# Side-chain substitutions in a minibinder against a HigA antidote protein

The binder covered a surface formed by the target's N-terminal loop and neighbouring helices, where nonpolar side chains lay beside polar and charged ones. The target was a bacterial addiction module antidote protein of the HigA family.

Target sequence: MSVIQPTHPGEILREEFLKPMGITPYRLAKDIGVPANRITAIIKEQRRISAETALLLSRYFGVSDSLWSNLQAHYNLEVAKDALGEKLKTIPTCQHQPPISHLTD

Starting binder, 88 residues: NSSAEEANTPAGRRRQAIQKREALKRFLEMLPVSKIHYQHRVDKALKDKSMSDKEKAERIELITIDYIKDIISAYKDYLKTLAAIDNQ

In silico complex, binder last:
């Protein structure tokens, strides 16, 4: 069970980048060469960040190429964990021995 | 080609070294993700006027524990990858 709600990468983009830097969604879209409605949908948390958009954002904000794609992947995983809930615990582990047999500690 | 037989050749050792470098890169690239989530969640908790100072402290403790768990999980995934590469 997650005590903390999953954070959509659009929330991070809006609250930790655009708002503090005074950059409008329109200005961002223009500067990275994407439709404005793509950026507004992302910051409204209605659209995933594609790999192409993630690279453009990473370049624009001067962060690692993988940052935005990793933020999206983390969100996708947390949402899936919440949706699967108890079903996830019923999935048996493959009996093929993992390379490090005590990793489950 | 990832057989144990190939790993005993110079080409196989080089391929393993490349694989290990990529595994390290993936691990290091997850650290900024965990840091940004931590910073954002702490900032959000500090700004929440519906919580007392005690409630904020308790919330930040949970956020910190989750941050540490994310780092440990990423490190464990890295170690699994190294072991898998060594068994090729």

The binder's second helix supplied most of the interface, reaching from target N70, L71 and H74, past I12 and L67, to the acidic E11, E15 and E16. All structures and binding effects were computed rather than measured, and may be mistaken. Each mutant of the binder was made from the best design so far and compared with it.

## Mutant 1

With R to I at position 41, recognition of the target was predicted to deteriorate. R41 had rested against target I4, and the mutant could not be placed reliably. A short, branched hydrocarbon probably could not replace arginine's reach and polar tip.

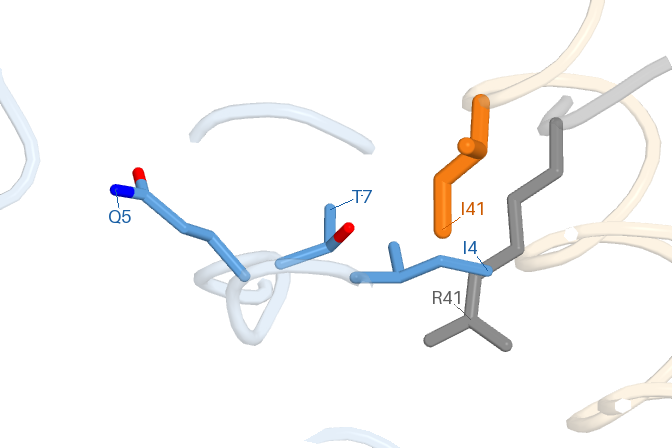
R to I at position 41 near target I4, Q5 and T7, with the old side chain gray, the new orange and target residues blue. Each close-up shows one of several predicted models, with close polar atoms joined by dashes; the text goes by what most predictions agree on, which may be fewer bonds.

## Mutant 2

The mutant carrying R to E at position 59 and A to G at position 84 was expected to associate less readily. Neither residue had touched the target consistently, so contacts did not explain why the binding pose became uncertain.

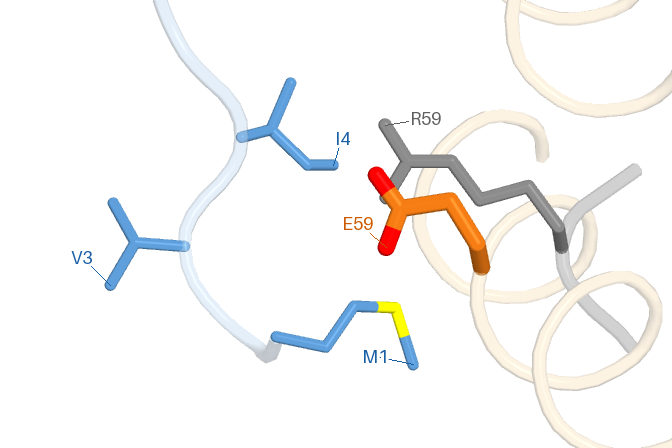
R to E at position 59, with target M1, V3 and I4.

## Mutant 3

For I to V at position 36 with H to Y at position 40, the prediction was weaker binding. I36 had met target I12 and L67, while H40 had hydrogen-bonded to target E11 and E16. No dependable pose remained, and either substitution could have been responsible.

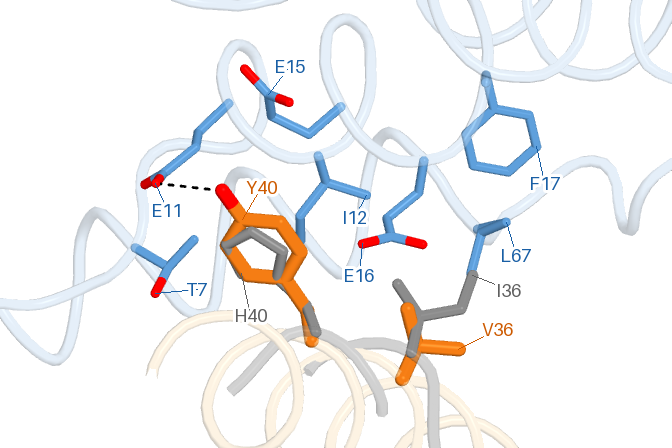
I to V at position 36 and H to Y at position 40, with target E11, I12, E16 and L67.

## Mutant 4

When S to F at position 34 was assessed, its modelled binding was judged far better. Serine had lacked a steady partner, whereas phenylalanine lay against target H74, plausibly because two flat rings pack well together. Binder M30 also gained contact with target H74, and binder H37 with target I12. F34 was carried forward.

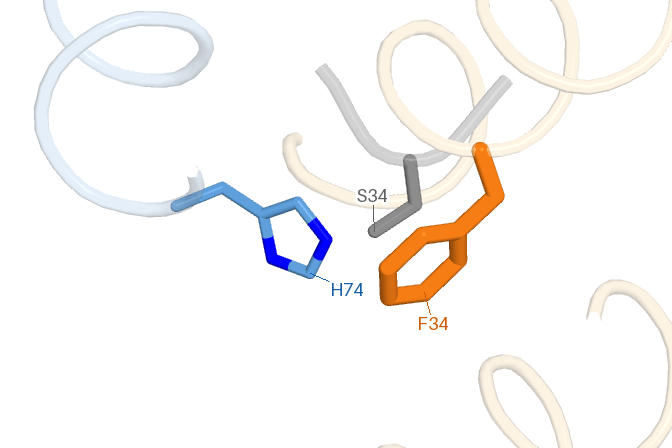
S to F at position 34, with target H74.

## Mutant 5

The computed outcome of V to A at position 33 was a large loss. Valine had touched target N70, L71 and H74, but alanine missed H74. The binder shifted, and its M30 and H37 lost contacts, suggesting that valine's bulk helped seat the helix.

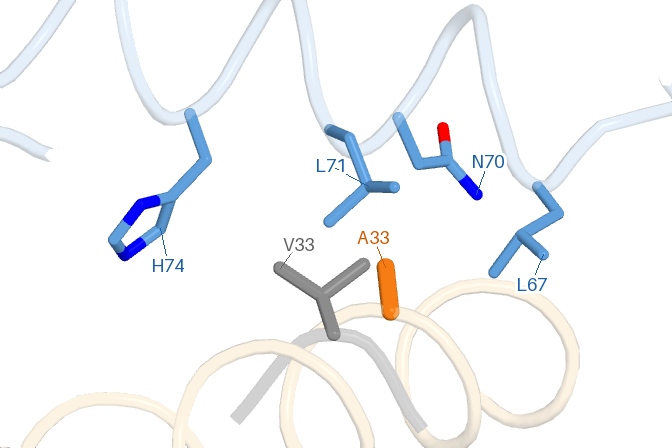
V to A at position 33, with target N70, L71 and H74.

## Mutant 6

After A to L at position 84, recognition was predicted to continue essentially unaltered. Neither side chain at this third-helix position made lasting contact with the target, and A84 was retained.

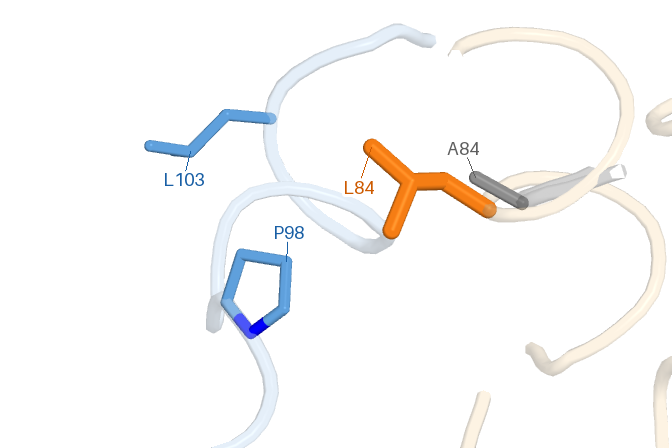
A to L at position 84, with target P98 and L103.

## Mutant 7

The mutant with F to E at position 34 was expected to associate far less readily. Glutamate only grazed target H74, the contacts gained alongside F34 disappeared, and binder R41 lost a hydrogen bond to the backbone of target Q5. A carboxylate apparently could not replace the broad aromatic face.

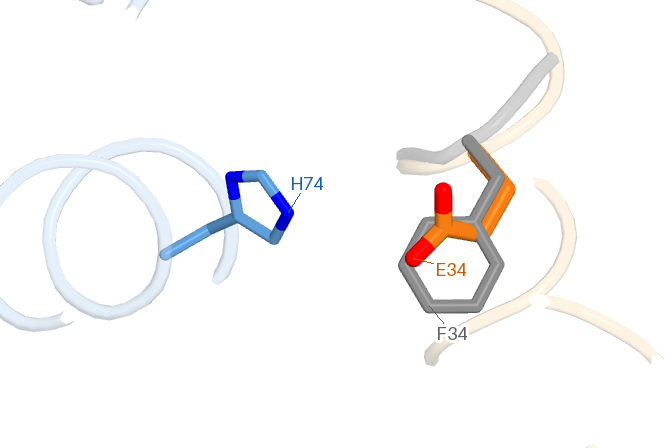
F to E at position 34, with target H74.

## Mutant 8

For H to T at position 40 with T to A at position 81, the prediction was much weaker binding. No reliable pose emerged. T81 had lacked a stable partner, so the likelier cause was that threonine could not span target E11 and E16 as H40 had.

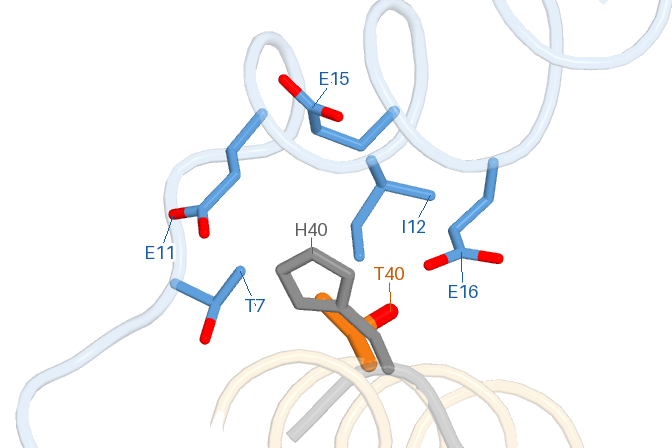
H to T at position 40, laid onto the earlier design's pose, with target E11, E15 and E16.

## Mutant 9

With K to S at position 80, modelled binding was judged about equivalent. Neither lysine nor serine engaged the target steadily from this part of the third helix, and K80 stayed.

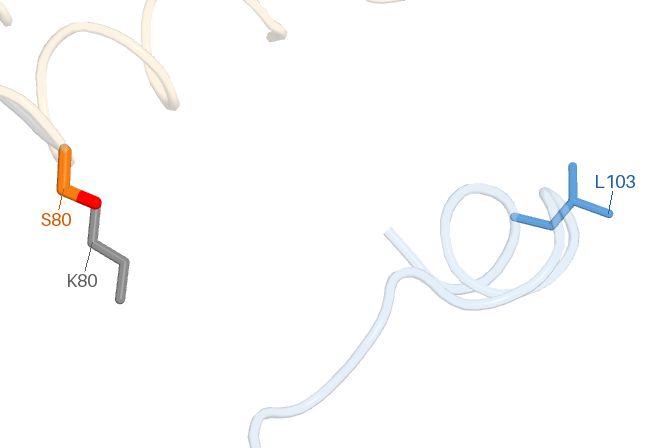
K to S at position 80, with target L103.

## Mutant 10

The computed outcome of Q to L at position 19 was no appreciable change. This second-helix position had no persistent target contact before or after, and the substitution was set aside.

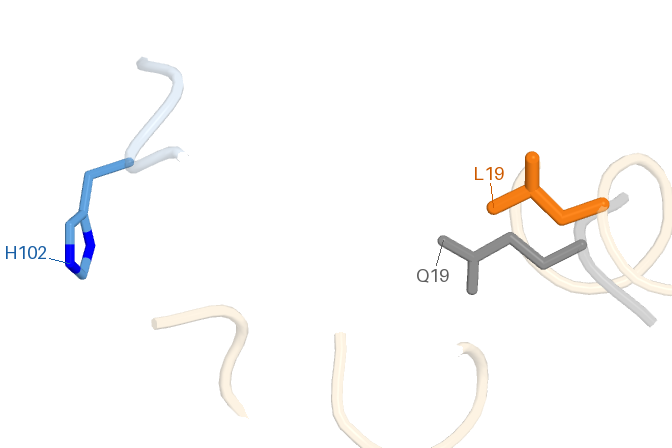
Q to L at position 19, with target H102.

## Mutant 11

With I to L at position 63 and D to N at position 77, recognition was predicted to deteriorate sharply. L63 pressed against target I4, which isoleucine had only brushed, while position 77 remained unengaged. Binder R41 gained a salt bridge to target E78, but binder H37 lost target I12 and L71. The lost packing may have outweighed the gains, though neither substitution was tested alone.

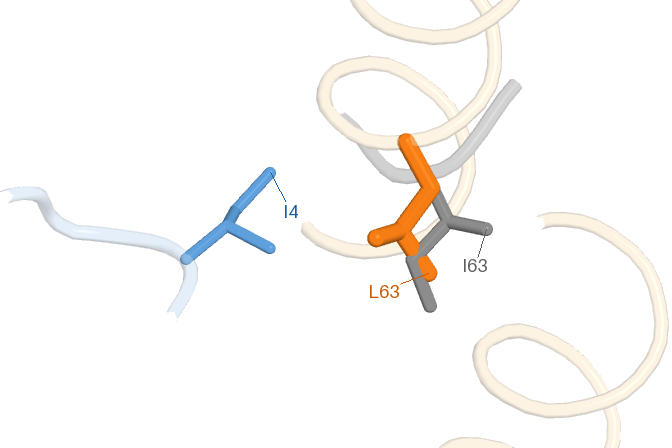
I to L at position 63, with target I4.

## Mutant 12

The mutant carrying H to K at position 40 and Q to T at position 88 was expected to associate far less readily. Its placement was uncertain. Since the terminal Q88 had held no steady contact, the result suggested that positive charge alone could not replace histidine's ring among the target's glutamates.

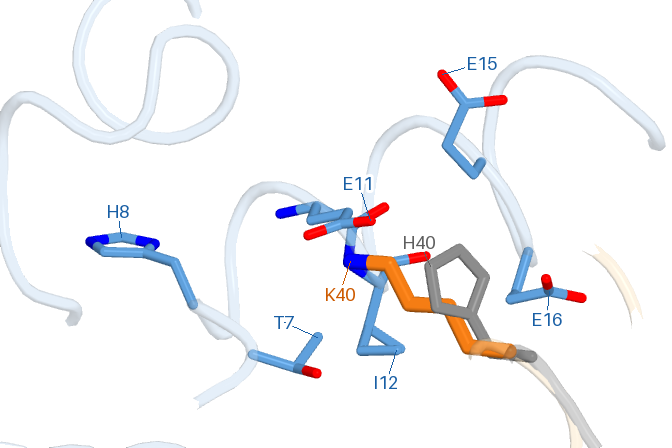
H to K at position 40, laid onto the earlier design's pose, with target E11, E15 and E16.

## Mutant 13

For H to Y at position 40 with R to S at position 41, the prediction was a steep decline in binding. Both original residues had made hydrogen bonds, H40 to target E11 and E16, and R41 to target T7 and the Q5 backbone. Losing either set might explain why no convincing pose remained.

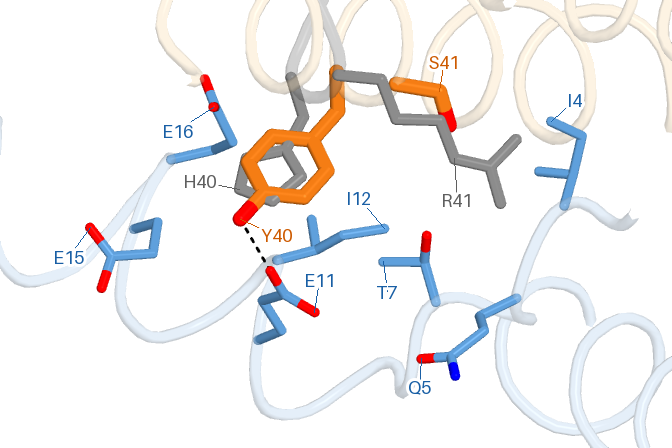
H to Y at position 40 and R to S at position 41, with target Q5, T7, E11 and E16.

## Mutant 14

When D to R at position 43 was combined with S to E at position 73, modelled binding was judged better. D43 had held a negative charge near target E16, and arginine turned that likely repulsion into a salt bridge. Position 73, previously unpartnered, formed another with target K81. Their contributions could not be separated, and both were carried forward.

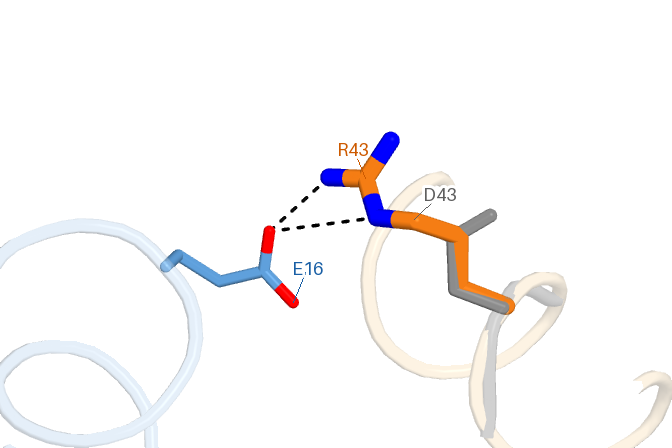
D to R at position 43, with target E16.

## Mutant 15

The computed outcome of I to F at position 36 with L to Y at position 62 was a large loss. F36 kept contact with target L67 but exchanged target I12 for F17. Y62 lay against target V3 and I4, which leucine had scarcely reached. Either larger ring may have disturbed the fit.

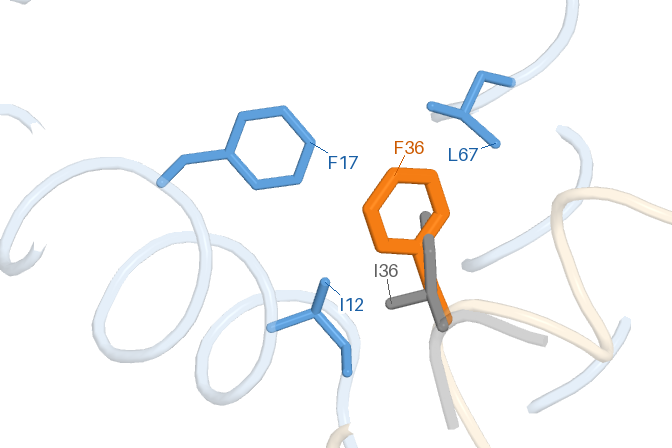
I to F at position 36, with target I12, F17 and L67.

## Mutant 16

With H to L at position 37, recognition was predicted to improve. Histidine had touched target T7 and H74, whereas leucine met T7, I12 and L71, probably suiting the last two because all were aliphatic. Binder V33 lost contact with target H74, and binder I63 with target I4, but L37 was carried forward.

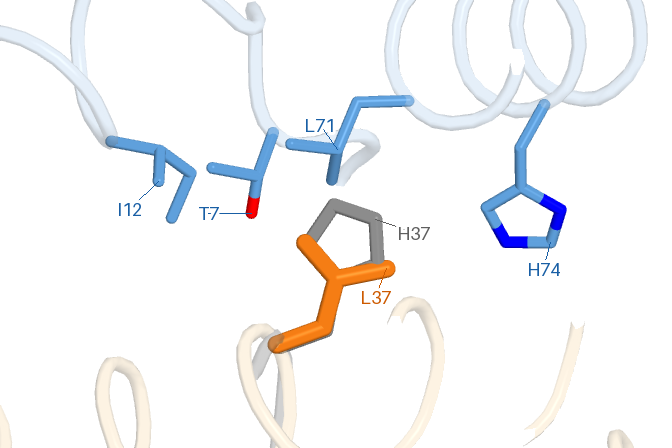
H to L at position 37, with target T7, I12, L71 and H74.

## The final design

Mutant 16 was the best design overall, with far better predicted binding than the start. It carried the new residues F34, L37, R43 and E73.

Final sequence: NSSAEEANTPAGRRRQAIQKREALKRFLEMLPVFKILYQHRVRKALKDKSMSDKEKAERIELITIDYIKDIIEAYKDYLKTLAAIDNQ

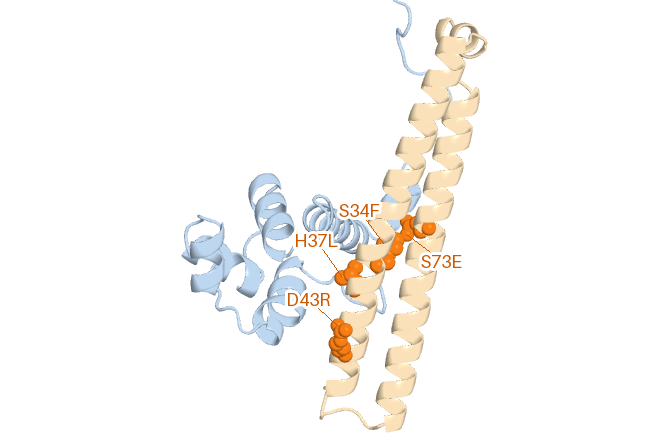
The final complex, with the target pale blue, the binder pale orange and the substituted side chains as orange spheres.

## What this target wants from a binder

The predictions favored a nonpolar face on the binder's second helix: an aromatic F34 against target H74, and aliphatic V33, I36 and L37 over target I12, L67 and L71. Beside it they favored hydrogen bonds, from H40 to target E11 and E16 and from R41 to the target's N-terminal loop. Complementary charges completed the interface, with binder R43, K44 and E73 paired with target E16, E11 and K81, respectively, although none of these three was tested alone.

The predictions disfavored shrinking V33, placing serine or glutamate at position 34, and replacing R41. Every mutant that altered I36 or H40 also fared worse, though each carried a second substitution. Extra packing against the target's loop from positions 62 and 63 appeared only in poorer double mutants, and single substitutions at the unengaged positions 19, 80 and 84 offered no predicted benefit.